# An antibody Fv against initiation factor IF-1

An aspartate on a loop between two strands marked this site on bacterial translation initiation factor IF-1, with hydrophobic side chains and several arginines nearby. The structures and binding outcomes described here were computed predictions, not measurements.

Target sequence: MPLKVQGKVIEALADSTFRVLLEENNSEILAYVAGRLRMNKIKILPGDTVVVEINSLSDKRGRIVYRGRMK

Starting Fv, the first lead: VH: EVQLQQSGPVLVKPGASVKISCKASGYTFTDYLMHWVRQSNGKSLEWIGRIDPENGDTSYKHNFKDKASLTVDKSSSTAYMELHSLTSEDSAVYYCARNNLDYWGQGTTLTVSS VL: QAVVTQESALTTSPGETVTLTCRSSTGAVGGRQPSNWVQEKPDHLFTGLIAGTSFRFPGVPARFSGSLIGDKAALTITGAQTEDEAIYFCALFYNNLFVFGGGTKLTVL

This is the structural model for those sequences.
């Protein structure tokens, strides 16, 4: 079951991928932008807050599903 | 476990076209862009292009724009590269690689000889 | 167009620390032209090591680390092992294109 966690973007990488620092545990992950966000041409920059979908807090990869803070 | 399984080696004559496949498994195919790279003379790597499997958007290095055509089949999680108007200079090993180049296919050897 | 320059060959010994570098003709690595490090072992076995400045992919041994040294990307192997003998490619992502360096052949004697 996927978890949604909040993080801060620290580095932009190739083709809509990012290094993200997760707020919950201060771990860094490599996150890719979900297809729906890519289709809507959402721009993500270093310093942005994002919501990342992961399967567990130990994951090293995640999917960015929203640009902004969790509600 | 992430795997990229490519189609087998190909021997063709100049002027032919060939279609190389790259079947992805172990991850959500549409979440990662797929890159294609070739290695000539056993060393140099040359980026050919990439495709977004969600929507089919492509980007090519300029010199490959008329040489390569990238497609995907979402239902089979397979990326394809078709190479056109082949010459002996296109003989190389061709790879698919997931963005950010973390997993690579095993390579497809293309030999173009008269 | 960007030219990516790497050392052509380096030799080290088991247990030693070695640093490979990656320079761009268009300016500093990082920011607008993030780097990637890839290892090629015999029989065309390619494996990603590092994305961006320092993100090590899962399964990559901890002795591999990435950094920026001045304007260059650096791959450091701390305590090199004989199985680290390989060719190491740097790839930069610049203007929506990957550009590969010529690769560094690392020999571990």
């Amino acid at each position: 079951m996927p978890l949604k966690v909040q993080g801060k973007v620290i580095e932009a990488l190739a083709d809509s991928t990012f290094r993200v620092l997760l707020e919950e545990n201060n771990s860094e992950i490599l996150a890719y932008v979900a297809g729906r966000l890519r289709m809507n041409k959402i721009k993500i920059l270093p310093g942005d807050t994002v919501v990342v979908e992961i399967n567990s807090l130990s994951d090293k990869r995640g999917r960015i599903v929203y640009r902004g803070r969790m509600k | 476990e992430v795997q990229l399984q490519q189609s087998g080696p190909v021997l063709v004559k100049p002027g032919a076209s060939v279609k190389i496949s790259c079947k992805a498994s172990g991850y959500t195919f549409t979440d990662y862009l797929m890159h294609w790279v070739r290695q000539s003379n056993g060393k140099s790597l040359e980026w050919i292009g990439r495709i977004d499997p969600e929507n089919g958007d492509t980007s090519y290095k300029h010199n490959f724009k008329d040489k390569a055509s990238l497609t995907v089949d979402k239902s089979s999680s397979t990326a394809y590269m078709e190479l056109h108007s082949l010459t002996s200079e296109d003989s190389a090993v061709y790879y698919c690689a997931r963005n950010n180049l973390d997993y690579w296919g095993q390579g497809t050897t293309l030999t173009v000889s008269s | 167009q960007a030219v990516v320059t790497q050392e052509s060959a380096l030799t080290t010994s088991p247990g030693e620390t070695v640093t490979l570098t990656c320079r761009s003709s268009t300016g500093a690595v990082g920011g607008r032209q993030p780097s990637n490090w890839v290892q090629e072992k015999p029989d065309h076995l390619f494996t990603g090591l590092i994305a961006g400045t320092s993100f090590r992919f899962p399964g990559v041994p901890a002795r591999f680390s990435g950094s920026l040294i001045g304007d260059k990307a650096a791959l450091t192997i701390t305590g090199a092992q004989t199985e680290d003998e390989a060719i190491y490619f740097c790839a930069l992502f610049y203007n929506n294109l990957f550009v590969f360096g010529g690769g560094t052949k690392l020999t571990v004697l």

Numbering runs sequentially along each chain. Mutations were carried forward only where stated.

## The heavy-chain loops and their neighbours

The first step evaluated proline in place of heavy-chain Tyr32 and glycine in place of heavy-chain Asn100. Predicted binding was far weaker than the current lead's, and no reliable pose emerged. The tyrosine had rested against the target's own Tyr32, while the asparagine had hydrogen-bonded to target Thr17 and the Ala14 backbone. Both changes may also have reshaped their loops.

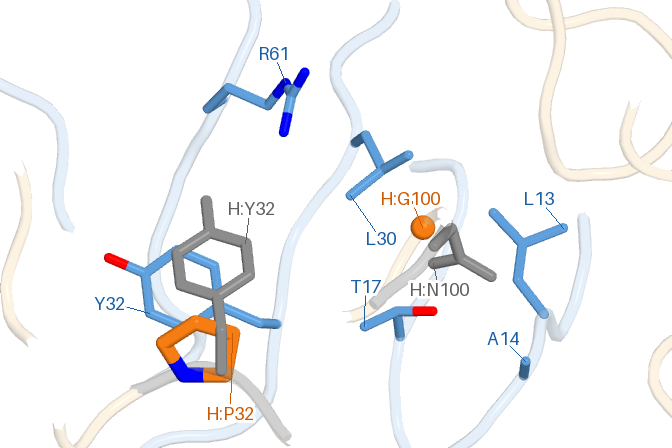
Heavy-chain Tyr32Pro and Asn100Gly overlaid on the lead's pose near target Ala14, Thr17 and Tyr32, with old side chains gray, new ones orange and target residues blue. In every panel, a dashed line is a polar contact in that particular model; some don't hold up in repeat predictions, and the text doesn't count them.

With histidine in place of heavy-chain Arg50 and glutamine in place of heavy-chain Tyr103, the variant was predicted to bind far more weakly. Its placement was uncertain. Arg50 had formed a salt bridge with target Asp15, which a shorter, mostly neutral histidine would struggle to keep. Tyr103 had made no lasting target contact.

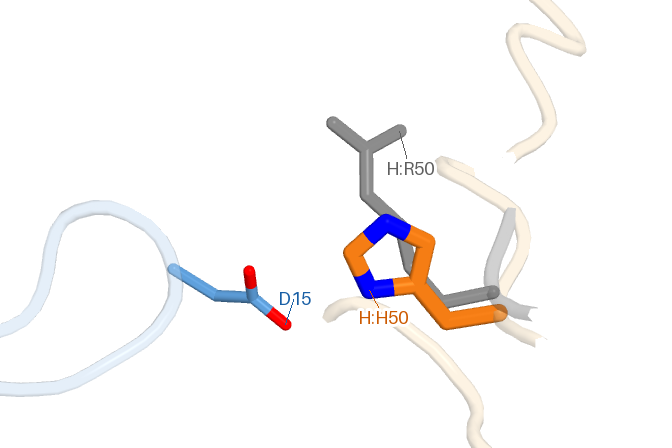
Heavy-chain Arg50His beside target Asp15.

Once valine stood in place of heavy-chain Asp31 and tyrosine in place of light-chain Phe98, the modelled interaction was severely undermined. No dependable pose remained. Valine could not reproduce the aspartate's side-chain hydrogen bonding at target Tyr32, and tyrosine added a hydroxyl to a ring that had lain against target Ala14.

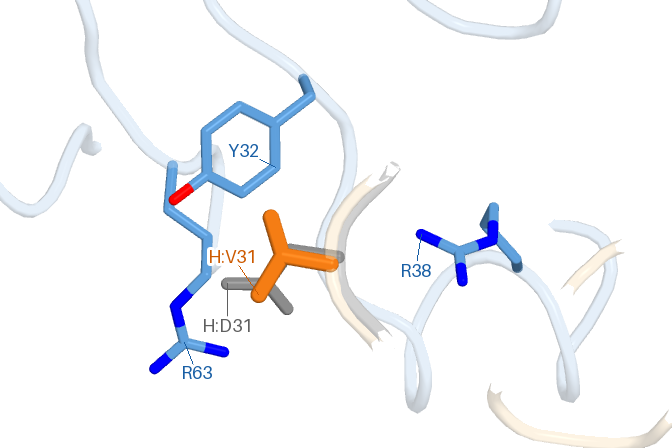
Heavy-chain Asp31Val overlaid on the lead's pose near target Tyr32, Arg38 and Arg63.

The next mutant carried glutamate in place of heavy-chain Arg98 and asparagine in place of light-chain Thr53; predicted binding was greatly diminished. The complex could not be modelled with confidence. Arg98 had sat near the like-charged target Arg61, so any benefit from reversing its charge was hidden. Thr53 had hydrogen-bonded to target Glu11 through both backbone and side chain.

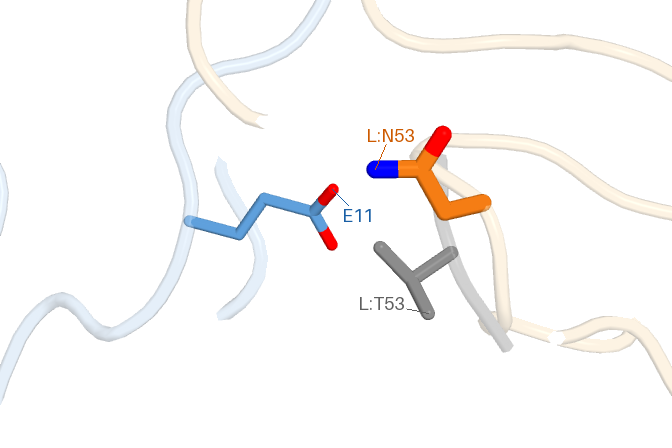
Light-chain Thr53Asn overlaid on the lead's pose beside target Glu11.

For tryptophan in place of heavy-chain Arg50 and glycine in place of heavy-chain Asn99, the computed verdict was strongly detrimental. The Fv found no convincing position. Tryptophan lacked the charge to pair with target Asp15, and glycine removed the amide side chain from a residue that had hydrogen-bonded to the target Ala14 backbone.

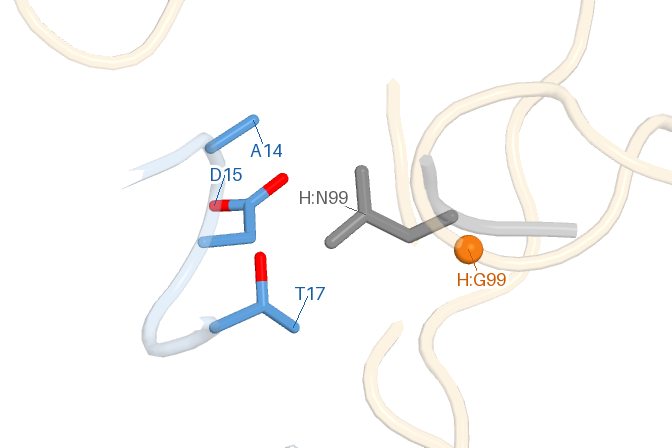
Heavy-chain Asn99Gly overlaid on the lead's pose near target Ala14, Asp15 and Thr17.

## The light chain around target Leu13

Given threonine in place of light-chain Gly31 and serine in place of light-chain Ala51, the Fv was expected to bind far more loosely. Its pose was unresolved. Gly31 had only grazed target Ala12, and the framework residue Ala51 had brushed target Leu13 and Leu30. Such faint contacts did not explain the loss.

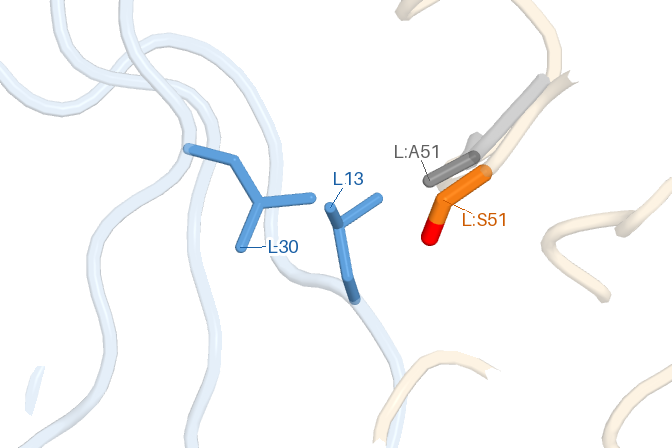
Light-chain Ala51Ser overlaid on the lead's pose near target Leu13 and Leu30.

The following step evaluated lysine in place of light-chain Pro34 and tryptophan in place of light-chain Phe93. Predicted binding was stronger, and this variant became the current lead. Proline had rested on target Leu13; lysine kept that contact, extended along Ala12 and hydrogen-bonded to its backbone. Tryptophan covered target Ala14 and Asp15, as phenylalanine had, with a broader ring. Either mutation could have supplied the gain.

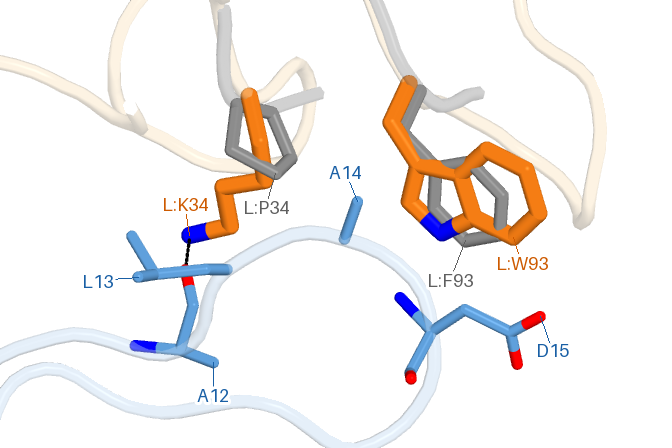
Light-chain Pro34Lys and Phe93Trp against target Ala12, Leu13, Ala14 and Asp15.

With methionine in place of light-chain Gly52 and leucine in place of light-chain Phe55, modelled binding was far weaker than the current lead's. No trustworthy pose was found. Gly52 had skimmed target Glu11 and Leu13, perhaps leaving little room for a side chain. Phe55 had spread across target Arg19, Ile29 and Leu30, a surface leucine would probably cover less well.

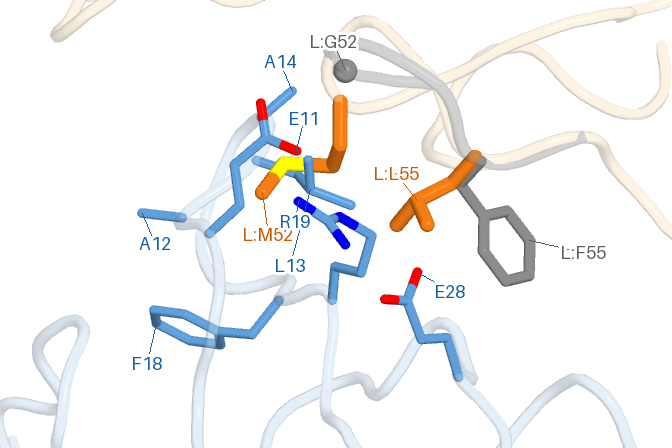
Light-chain Gly52Met and Phe55Leu overlaid on the lead's pose near target Glu11, Leu13 and Arg19.

## Around target Asp15 and Arg61

Once proline stood in place of heavy-chain Arg50 and asparagine in place of heavy-chain Asp52, the predicted interaction was badly weakened. The salt bridges from Arg50 to target Asp15 and from Asp52 to target Arg38 both vanished. Heavy-chain Thr30 lost its hydrogen bond to Arg38, and heavy-chain Glu54 left target Gly35 and Met39. New hydrogen bonds from heavy-chain His35 and Asn99 to Asp15 apparently could not compensate.

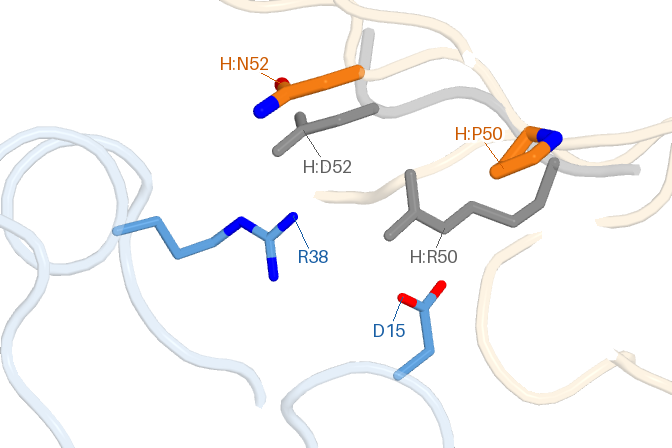
Heavy-chain Arg50Pro and Asp52Asn near target Asp15 and Arg38.

The next mutant carried isoleucine in place of heavy-chain Leu33 and tyrosine in place of light-chain Phe57; predicted binding was enhanced, making it the current lead. Isoleucine kept leucine's contact with target Asp15 but not with Arg38, and tyrosine lay against target Leu30 and Arg61 as phenylalanine had. Heavy-chain Asn100 settled against target Ala14, while heavy-chain Arg50 lost packing against Asp15 but kept its salt bridge. These shifts did not clearly explain the gain.

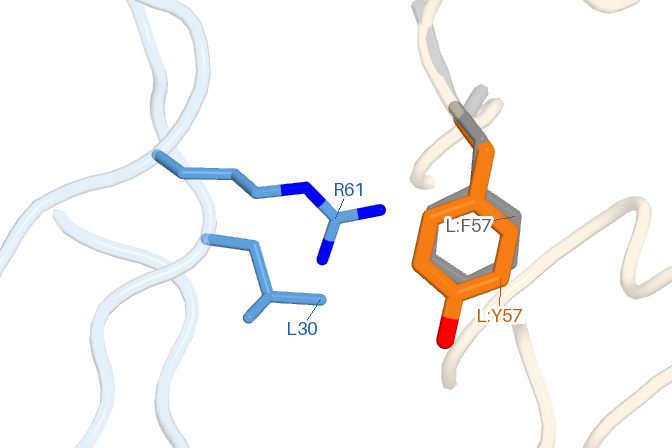
Light-chain Phe57Tyr beside target Leu30 and Arg61.

## The target's Ala14 loop and its flanks

For phenylalanine in place of heavy-chain Tyr32 and tyrosine in place of light-chain Phe98, the computed verdict was detrimental. The rings still met target Tyr32 and Ala14, respectively. However, heavy-chain Asn99 lost its hydrogen bond to the Ala14 backbone, and light-chain Tyr57 left target Arg61. Removing one hydroxyl and adding another seemed enough to disturb neighbouring contacts.

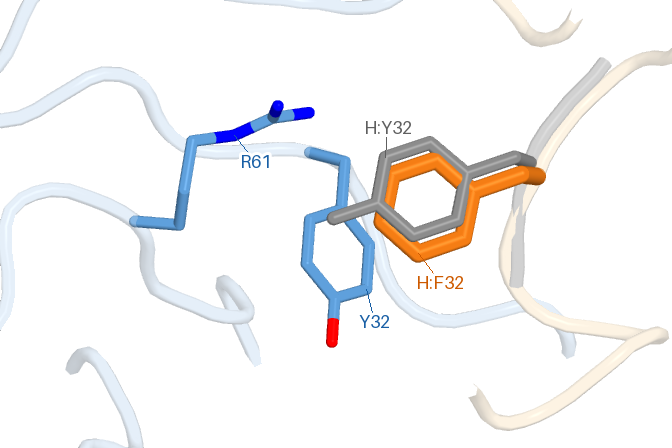
Heavy-chain Tyr32Phe near target Tyr32 and Arg61.

Given aspartate in place of heavy-chain Asn100 and serine in place of light-chain Tyr94, the Fv was expected to bind more loosely. Aspartate still hydrogen-bonded to target Thr17 but not to the Ala14 backbone, plausibly because it lacked asparagine's donor group. Heavy-chain Asn99 traded its backbone partners for Thr17. At target Glu11, light-chain Lys34 gained a salt bridge while light-chain Thr53 lost its side-chain hydrogen bond. Neither residue at position 94 engaged the target consistently.

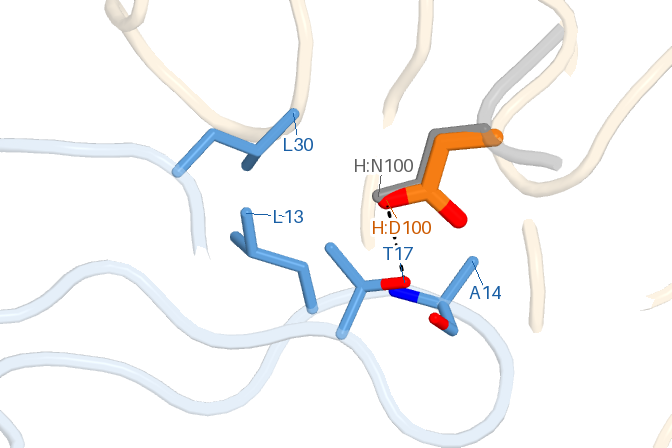
Heavy-chain Asn100Asp near target Ala14 and Thr17.

Another step evaluated arginine in place of heavy-chain Ile33 and tyrosine in place of light-chain Phe98. Predicted binding was weaker than the current lead's. Where isoleucine had simply touched target Asp15, arginine added a salt bridge and hydrogen bonds to that residue's backbone and to Ser16, but brought positive charge near target Arg38. Tyr98 stayed on target Ala14, yet heavy-chain Asn99 again lost its bond there. Repulsion or that loss may have outweighed the additions.

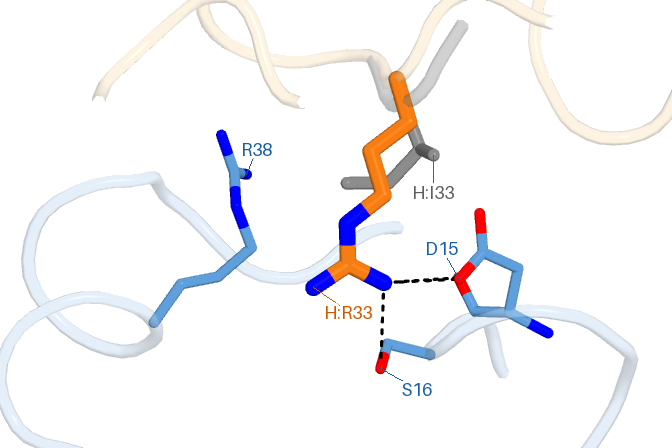
Heavy-chain Ile33Arg among target Asp15, Ser16 and Arg38.

With valine in place of light-chain Phe55 and isoleucine in place of light-chain Phe98, modelled binding was far weaker. Valine met only target Leu13, abandoning Arg19, Ile29, Leu30 and Lys60, and isoleucine fell away from target Ala14. Heavy-chain Arg50 also lost its salt bridge, suggesting that these rings had helped position the whole Fv.

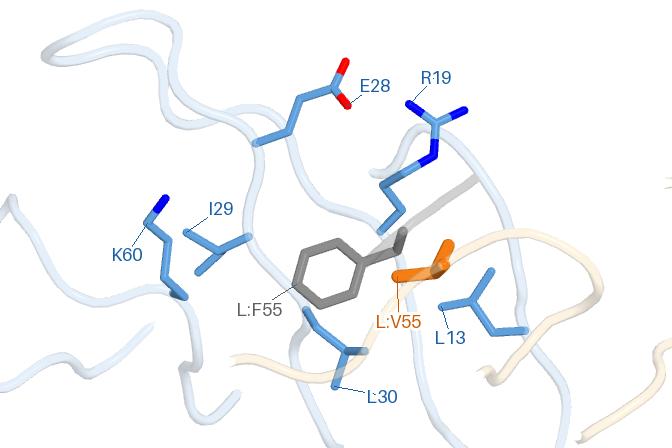
Light-chain Phe55Val near target Leu13, Arg19, Ile29, Leu30 and Lys60.

Once leucine stood in place of both light-chain Gly52 and light-chain Pro58, the predicted interaction was severely undermined. No credible pose remained. Like methionine earlier, leucine at position 52 may have crowded target Glu11 and Leu13, though replacing the proline that had rested on target Lys60 could also have contributed.

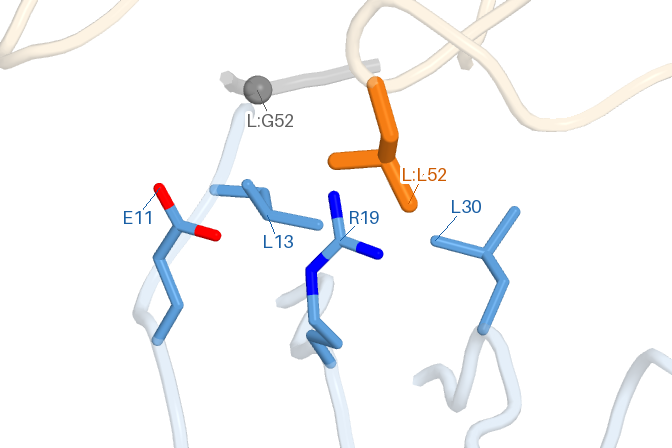
Light-chain Gly52Leu overlaid on the lead's pose near target Glu11 and Leu13.

The next mutant carried proline in place of heavy-chain Ile33 and asparagine in place of light-chain Trp93; predicted binding was greatly diminished. Proline still touched target Asp15, whereas asparagine reached Ala14 alone. Lost aromatic cover or a distorted heavy-chain loop may have been responsible, despite new hydrogen bonds from heavy-chain His35 to target Asp15 and heavy-chain Asn99 to target Thr17.

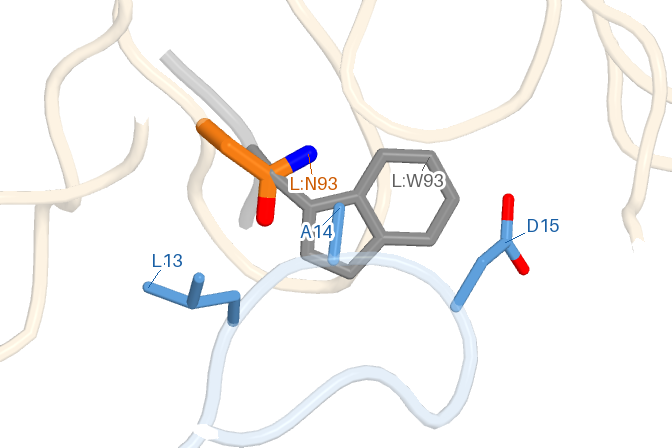
Light-chain Trp93Asn near target Leu13, Ala14 and Asp15.

## The interface as a whole

The best design combined heavy-chain Ile33 with light-chain Lys34, Tyr57 and Trp93. It was predicted to bind far better than the starting Fv, with moderate confidence in its interface.

Final sequence: VH: EVQLQQSGPVLVKPGASVKISCKASGYTFTDYIMHWVRQSNGKSLEWIGRIDPENGDTSYKHNFKDKASLTVDKSSSTAYMELHSLTSEDSAVYYCARNNLDYWGQGTTLTVSS VL: QAVVTQESALTTSPGETVTLTCRSSTGAVGGRQKSNWVQEKPDHLFTGLIAGTSFRYPGVPARFSGSLIGDKAALTITGAQTEDEAIYFCALWYNNLFVFGGGTKLTVL

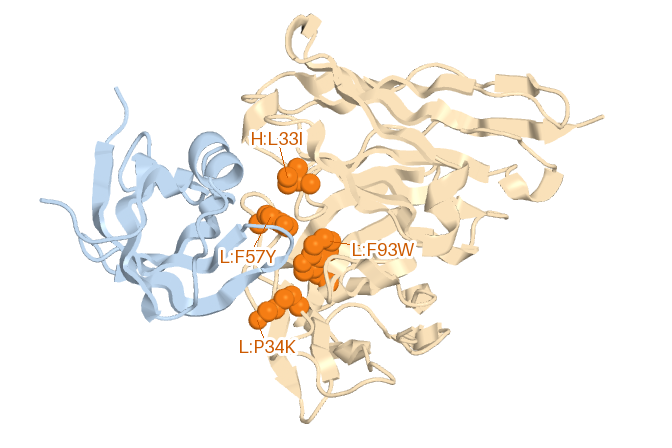
The final complex, with the target pale blue, the Fv pale orange and side chains differing from the start as orange spheres.

Because mutations came in pairs, individual preferences remained inferences. The predictions favored complementary charges, with heavy-chain Arg50 facing target Asp15 and heavy-chain Asp52 facing target Arg38. Around target Ala14, they favored amides at heavy-chain 99 and 100 to bond with the backbone, aromatic cover from light-chain Trp93 and Phe98, and an aliphatic side chain at heavy-chain 33.

On the flanks, they favored light-chain Lys34 reaching the target Ala12 backbone, Thr53 bonding to target Glu11, and rings at light-chain 55 and 57 over target Leu30 and its neighbours. Heavy-chain Asp31 and Tyr32 engaged target Tyr32.

The predictions argued against removing those charges, shrinking those rings, adding bulk at light-chain 52, placing tyrosine at light-chain 98, or putting proline into the heavy-chain loops. New polar contacts were a poor guide when the existing hydrogen bonds to the target's Ala14 backbone were lost.